Client: The target is MSTSSHPPASKPDPTVNADASQRRLSSSDAAGSAELANLKVNLKSALRQFPDFPSKGILFEDILPIFADASLHQKLVRALELHVSKNYAQKPDVIVGLEARGFLFGPSLALALGAAFVPVRKQGKLPGPTETASYEKEYGQDFFQIQADAIKKGQRVIIVDDIIATGGSAGAAGDLVQRLGGELLGYLFILELDFLKGRDKLNAPVYTLLSGQESKME
The starting binder is DAQRELESIKRAVADLIESNDDDRLIRAGIALYQYASILLDQLMPEDDDDIDDEEVERALDRIERFYDEHADEDQRERLREILRRLRRLLRAR
What is this target, and where does the binder sit?

Consultant: It is adenine phosphoribosyltransferase from saccharomyceta, an enzyme that turns adenine into AMP. The modelled site joins several patches of the target: the F53–I58 loop, the neighbouring stretch around F60, the K137–E138 loop, the T166–S169 turn and the greasy pair F195 and L196. The binder is a small bundle of four helices. Helix 1 lies over E138, the T166–S169 turn and L196, while helix 2 covers F60, I58 and F195. The structures are modelled, and every binding effect discussed here rests on a computed interface score, not a laboratory measurement.

Client: Take N20A+R27Y. N20, in the loop after helix 1, has no lasting contact with the target. R27, on helix 2, lies against the target's F50, F53 and F60. Is this variant predicted to bind more strongly?

Consultant: Yes, it is predicted to bind more strongly, and it becomes the incumbent. Y27 now rests on I58, L59 and F60, and its side chain hydrogen-bonds to the backbone of E61. A20 only grazes R101. An aromatic ring probably suits this greasy patch better than a charged arginine, though the paired replacements cannot be separated.

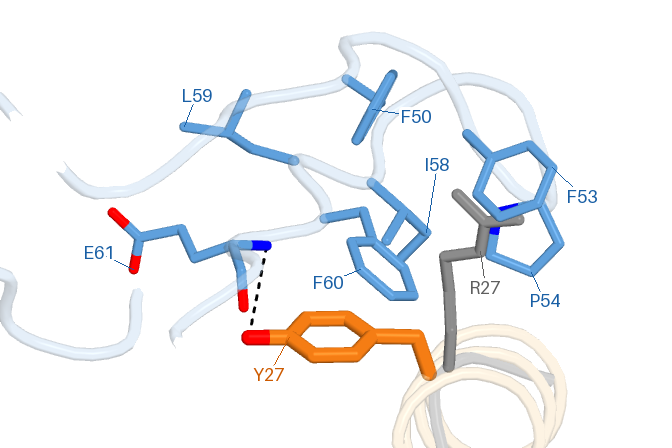
R27Y on the binder, old side chain gray and new one orange, with target residues including I58, F60 and E61 in blue. Throughout, dashed lines are the polar contacts of just the one model drawn; the text follows the consensus of the predictions, so the two can differ.

Client: Next is Q34F. Q34, further along helix 2, rests on the target's M217. Does this variant bind more tightly than the incumbent?

Consultant: No, it is predicted to bind just as tightly, so the incumbent stays. F34 leaves M217 and settles against I58 and F195. One modest contact seems to be exchanged for another.

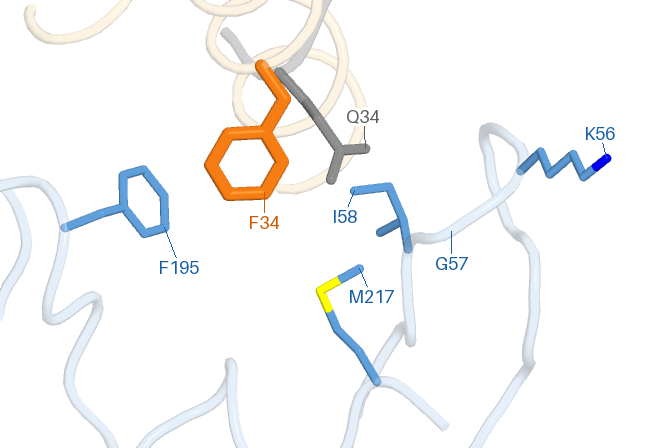
Q34F on the binder, with I58, F195 and M217 among the target residues drawn.

Client: What about A12L+A14N? Both alanines are on helix 1. A12 lightly meets the target's E138, and A14 sits at the edge of T166 and L196. Does the pair reduce how well the binder holds onto the target?

Consultant: Yes, the predicted hold is greatly reduced, and the incumbent stays. The model no longer places the binder reliably, so there are no new contacts to interpret. Larger side chains may not fit where small alanines lie close to the target, but which replacement matters more is unknown.

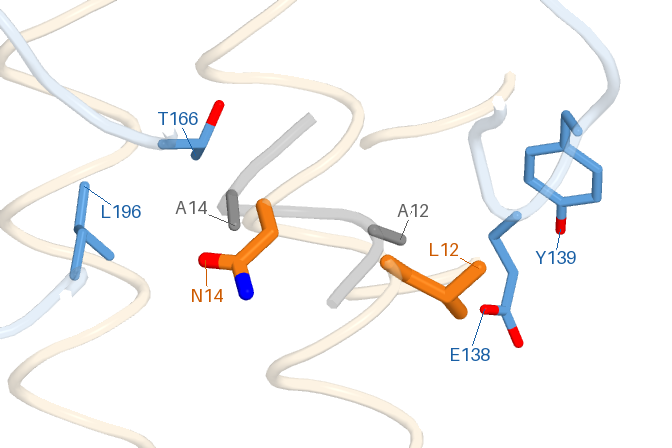
A12L and A14N on the binder, near the target's E138, Y139, T166 and L196.

Client: Now I17K+E18L, also on helix 1. I17 packs on the target's L196. E18 lies against Y135 and T166, and its side chain hydrogen-bonds to T166, S169 and the backbone of the T166–S169 turn. How does this variant alter the way the binder recognises the target?

Consultant: Predicted recognition worsens severely, so the incumbent is kept. Again there is no trustworthy placement to read contacts from. The pair puts a charge where a greasy residue met leucine, and a greasy residue where an acid made hydrogen bonds. Both mismatches plausibly hurt, in unknown shares.

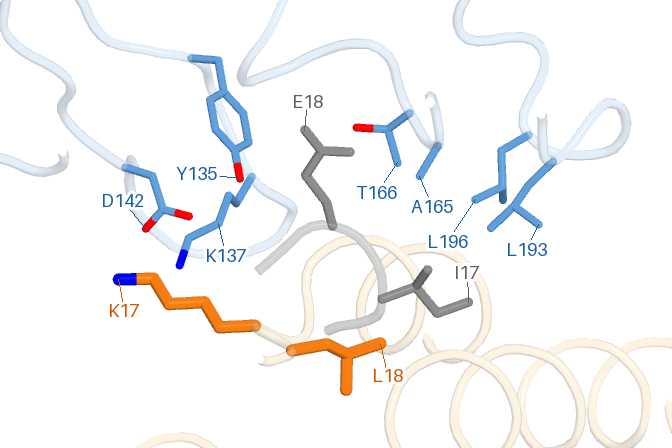
I17K and E18L, with the variant laid onto the earlier design's pose, near the target's Y135, T166 and L196.

Client: Back to helix 2 with R24V+Y27W. R24 lies along the target's F60. Y27 packs on I58, L59 and F60 and hydrogen-bonds to the backbone of E61. Is this variant predicted to bind more strongly?

Consultant: No, it is predicted to bind much more weakly, and the incumbent stays. W27 turns to F50, F53 and F60 and loses the bond to E61, while V24 has no steady contact. Tryptophan is aromatic too, so the missing hydrogen bond may matter, but R24V could share the blame.

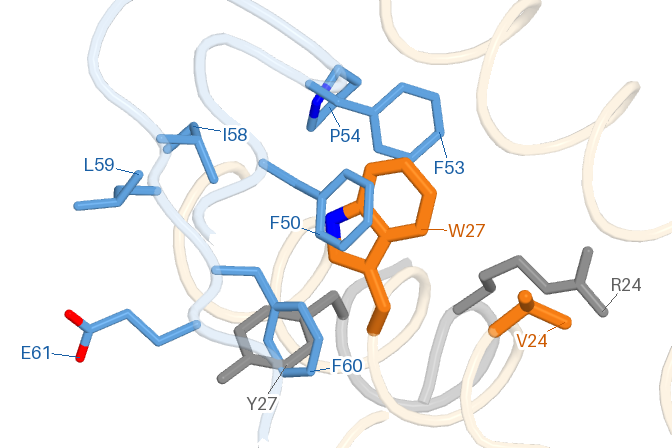
R24V and Y27W on the binder, near the target's F50, F53, I58, F60 and E61.

Client: D23Y is a single replacement near the start of helix 2. D23 touches the target's F60 and forms a salt bridge with R101, but it also sits close to two acids, D62 and D162. Does this variant bind more tightly than the incumbent?

Consultant: Yes, more tightly by prediction, and it becomes the incumbent. Y23 packs on F60, I63, L64, R101, D162 and I163, and hydrogen-bonds to D162. The likely reason is that a neutral aromatic side chain ends the repulsion from the acids and covers more of the greasy surface, outweighing the lost salt bridge.

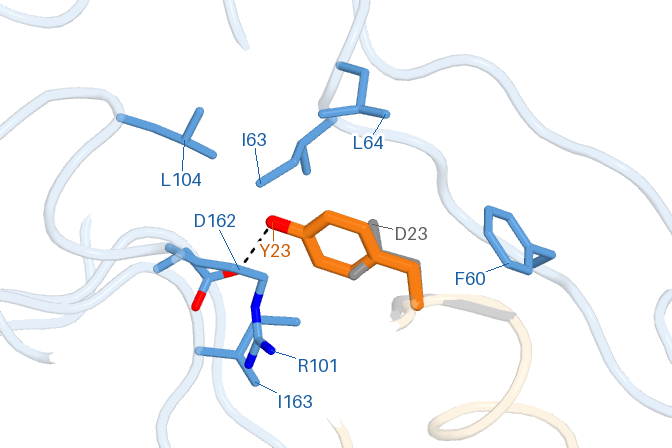
D23Y on the binder, among the target's F60, I63, L64, R101 and D162.

Client: Consider R11K+E18Q on helix 1. R11 packs on the target's E138 and forms a salt bridge with it. E18 still has its contacts with Y135 and its hydrogen bonds around T166 and S169. I hope you don't mind my asking, but does this variant loosen the hold?

Consultant: Yes, the predicted hold is reduced, and the incumbent stays. K11 still packs on E138 but without the salt bridge. Q18 keeps bonds to T166 and S169, yet loses Y135 and the bond to the backbone of S169. Losing negative charge at 18 may weaken the hydrogen bonding, though the two replacements are not separated here.

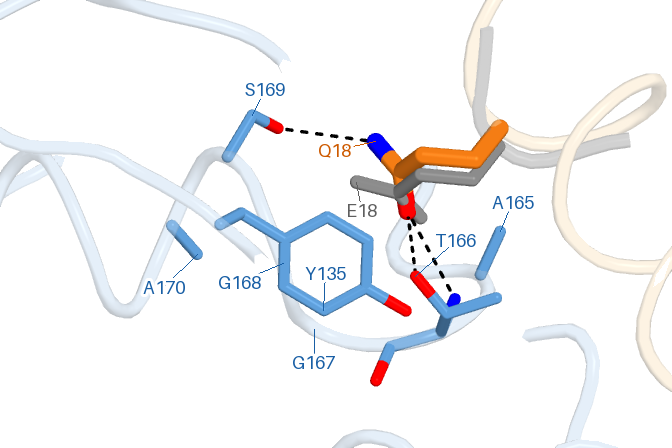
E18Q on the binder, facing the target's Y135, T166, G168 and S169.

Client: Y33M+R78Y spans two helices. Y33, on helix 2, packs on the target's F195 and L196. R78, on helix 4, sits near K137, which has the same charge. How does this variant change recognition?

Consultant: Predicted recognition is essentially unchanged, so the incumbent stays. M33 keeps F195 but drops L196. Y78 packs on K137 and Y139 and hydrogen-bonds to the backbone of Y139. A gain at 78 may be offset by a loss at 33, but the pair cannot show that.

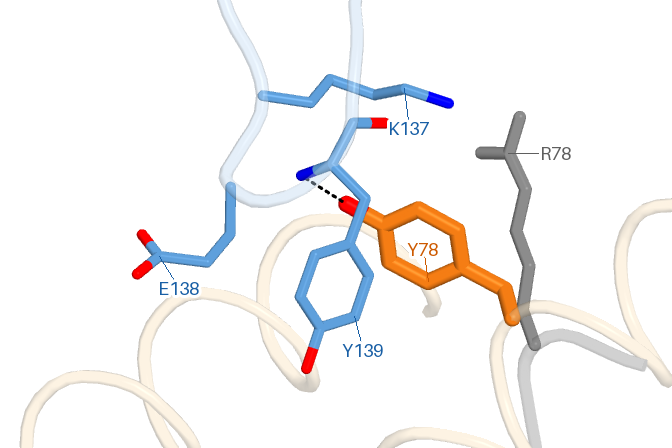
R78Y on the binder, beside the target's K137, E138 and Y139.

Client: Then A20G, alone in the loop. The backbone of A20 hydrogen-bonds to the target's R101. Is this variant predicted to bind more strongly?

Consultant: No, it is predicted to bind more weakly, and the incumbent stays. G20 keeps that backbone bond, but elsewhere R11 and A12 lose their packing on E138, and I17 loses L196. Glycine is more flexible than alanine, which may let helix 1 settle less favourably.

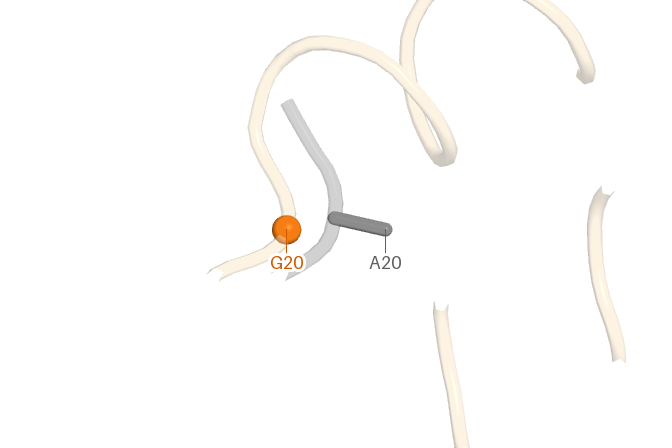
A20G in the binder's loop, where no target residue is close enough to be drawn.

Client: What of D15P+Y35P? D15, on helix 1, packs on the target's K137 and hydrogen-bonds to the backbone of E138. Y35, on helix 2, just reaches K56. Does this variant bind more tightly than the incumbent?

Consultant: No, far less tightly by prediction, and the incumbent stays. The model gives no dependable placement. Proline tends to disrupt helices, and this variant puts one in each of the two main contact helices, so the binder's shape may suffer as well as its contacts.

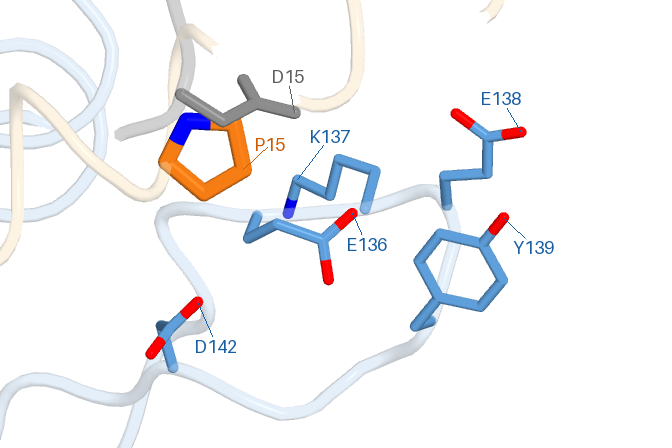
D15P on the binder, near the target's K137, E138 and Y139.

Client: A14N+Q34W revisits two positions. A14 skims the target's T166 and L196, and Q34 now only brushes G57 and I58. Does this variant reduce the hold?

Consultant: Yes, the hold is predicted to be reduced, and the incumbent stays. N14 packs on L196 and W34 on F195, so the listed contacts do not explain the drop. Polar asparagine against greasy L196 is one possible cause, unproven because W34 came with it.

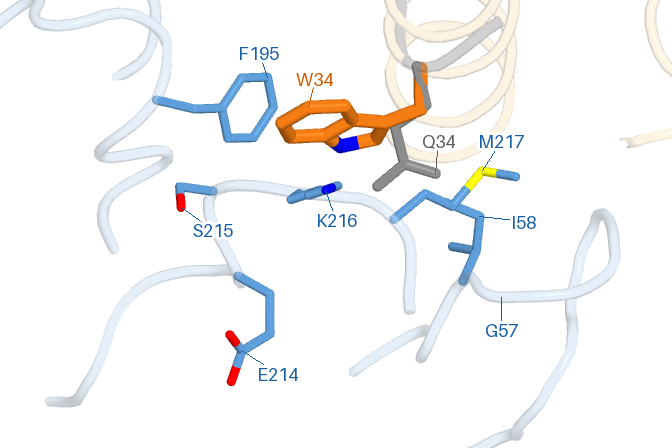
Q34W on the binder, with I58, F195 and M217 among the target residues drawn.

Client: R11K returns, this time in R11K+D21P. R11 packs on and salt-bridges the target's E138. D21, in the loop, forms a salt bridge with K122 and a backbone hydrogen bond to R101. How does this variant alter recognition?

Consultant: Predicted recognition is about the same, so the incumbent stays. K11 only just reaches E138. P21 keeps its backbone bond to R101 but loses K122, and A20 loses its own bond to R101. The contacts alone would suggest a loss, so they do not explain the result. It does make E18Q the likelier culprit in the earlier R11K pair.

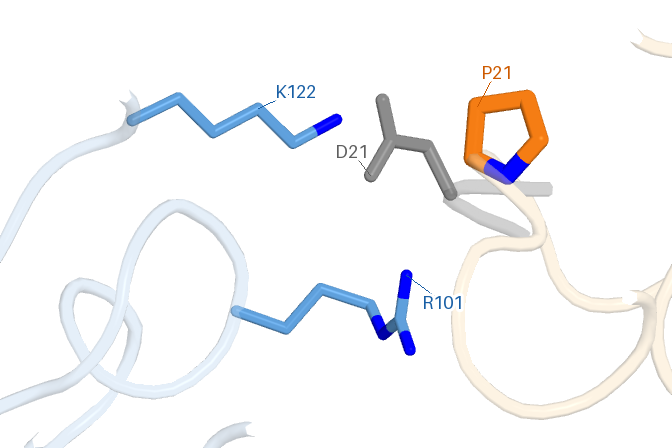
D21P in the binder's loop, near the target's R101 and K122.

Client: Q34F also returns, in Q34F+R78I. Q34 brushes the target's G57 and I58, and R78 sits near like-charged K137. Is this variant predicted to bind more strongly?

Consultant: Yes, it is predicted to bind more strongly, and it becomes the incumbent. F34 packs on M217 and E218, and I78 on Y139. A12 and E81 also reach Y139, and S19 hydrogen-bonds to D142. Removing the charge beside K137 may help, although R78Y did so without a net gain alongside Y33M. The credit remains shared.

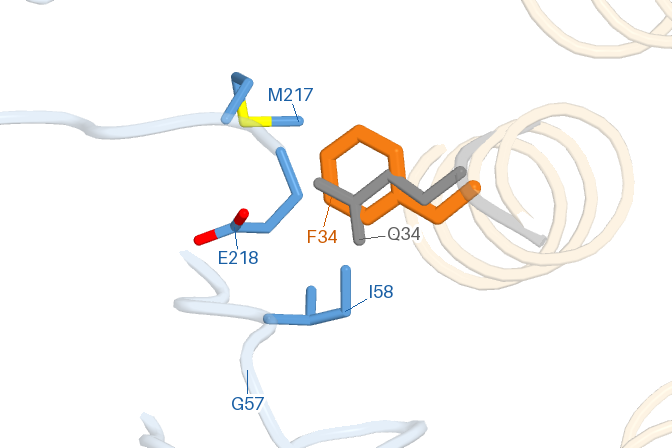
Q34F on the binder, near the target's I58, M217 and E218.

Client: Now V13A+A28L. V13, on helix 1, has no steady contact with the target, and A28, on helix 2, barely meets P54. Does this variant bind more tightly than the incumbent?

Consultant: No, less tightly by prediction, and the incumbent stays. L28 does pack on P54, but S19 loses D142, F34 loses M217 and F66 loses F53. The bulkier leucine may nudge the binder out of place, though V13A could contribute.

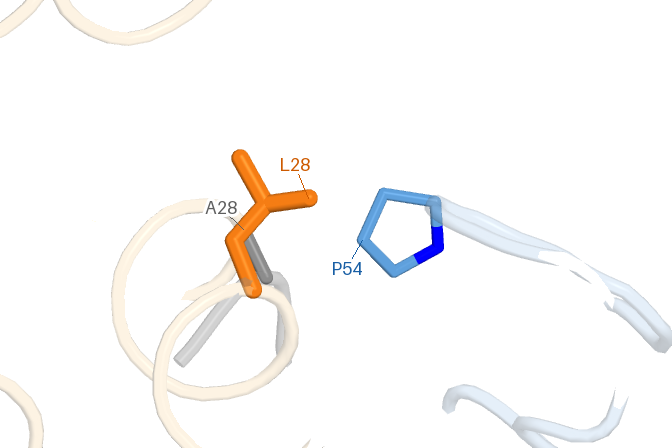
A28L on the binder, beside the target's P54.

Client: Then I30V+I78T. I30, on helix 2, packs on the target's L193 and F195, and I78 on Y139. Does trimming both weaken the hold?

Consultant: No, the predicted hold is unaffected, and the incumbent stays. V30 keeps F195 but not L193, and T78 still packs on Y139. Both smaller side chains seem to preserve enough contact.

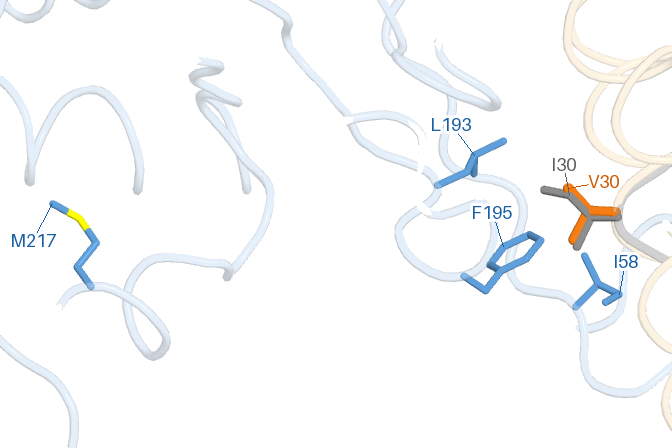
I30V on the binder, near the target's L193, F195 and M217.

Client: And R58E+R62E, both on helix 3? R58 touches nothing steadily, and R62 lightly meets the target's P54. How is recognition altered?

Consultant: It is predicted to be unchanged, so the incumbent stays. E58 still has no steady contact, and E62 only skirts P54 and S55. With so little contact at either position, reversing the charge probably has little to act on.

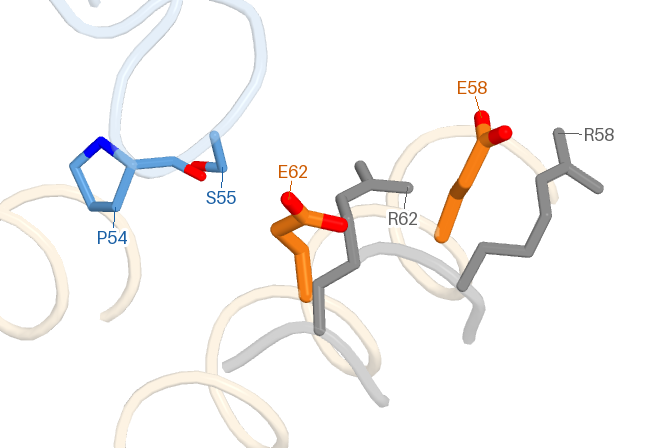
R58E and R62E on the binder, near the target's P54 and S55.

Client: Which design stands at the end, and what does this target want from a binder?

Consultant: The overall best is the Q34F+R78I variant, which also carries N20A, R27Y and D23Y. It is predicted to bind far more strongly than the starting design. Its sequence is DAQRELESIKRAVADLIESADDYRLIYAGIALYFYASILLDQLMPEDDDDIDDEEVERALDRIERFYDEHADEDQREILREILRRLRRLLRAR

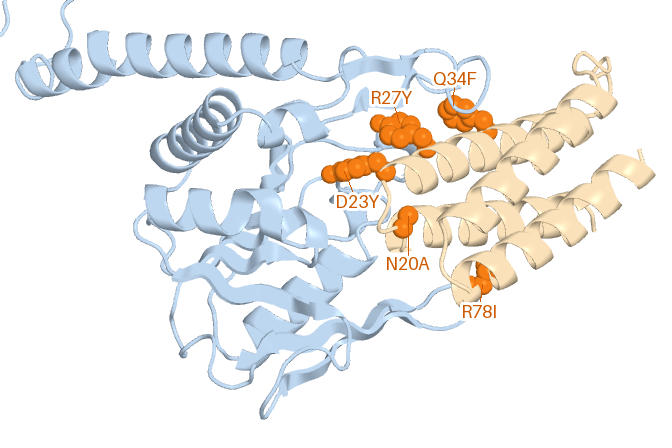
The whole final complex, target pale blue and binder pale orange, with side chains that differ from the start as orange spheres.

Client: And the lessons?

Consultant: The predictions favor tyrosine at 23 and 27, where the target offers greasy surface beside polar partners. The case for Y23 is clearest, because D23Y was tried alone. Y27 looks better than arginine or tryptophan, but both comparisons included a second replacement.

On helix 1, they favor keeping E18 for the T166–S169 turn, greasy I17 against L196 and D15 by K137 and E138. Small alanines look best at 12 and 14, though every test of these positions was paired. At 20, alanine is favored over glycine, a comparison made alone.

Near K137 and Y139, an uncharged side chain at 78 is a reasonable choice: isoleucine is in the best design, and threonine appears tolerated. Phenylalanine at 34 is acceptable, but its own benefit is unproven. Valine at 30 and glutamates at 58 and 62 also seem tolerated.

What to avoid, by the same predictions, is acid near D62 and D162, proline within the contact helices, and swaps of greasy for charged residues, or the reverse, where helix 1 meets the target. Added bulk is no safe bet either: a new contact can come with losses elsewhere.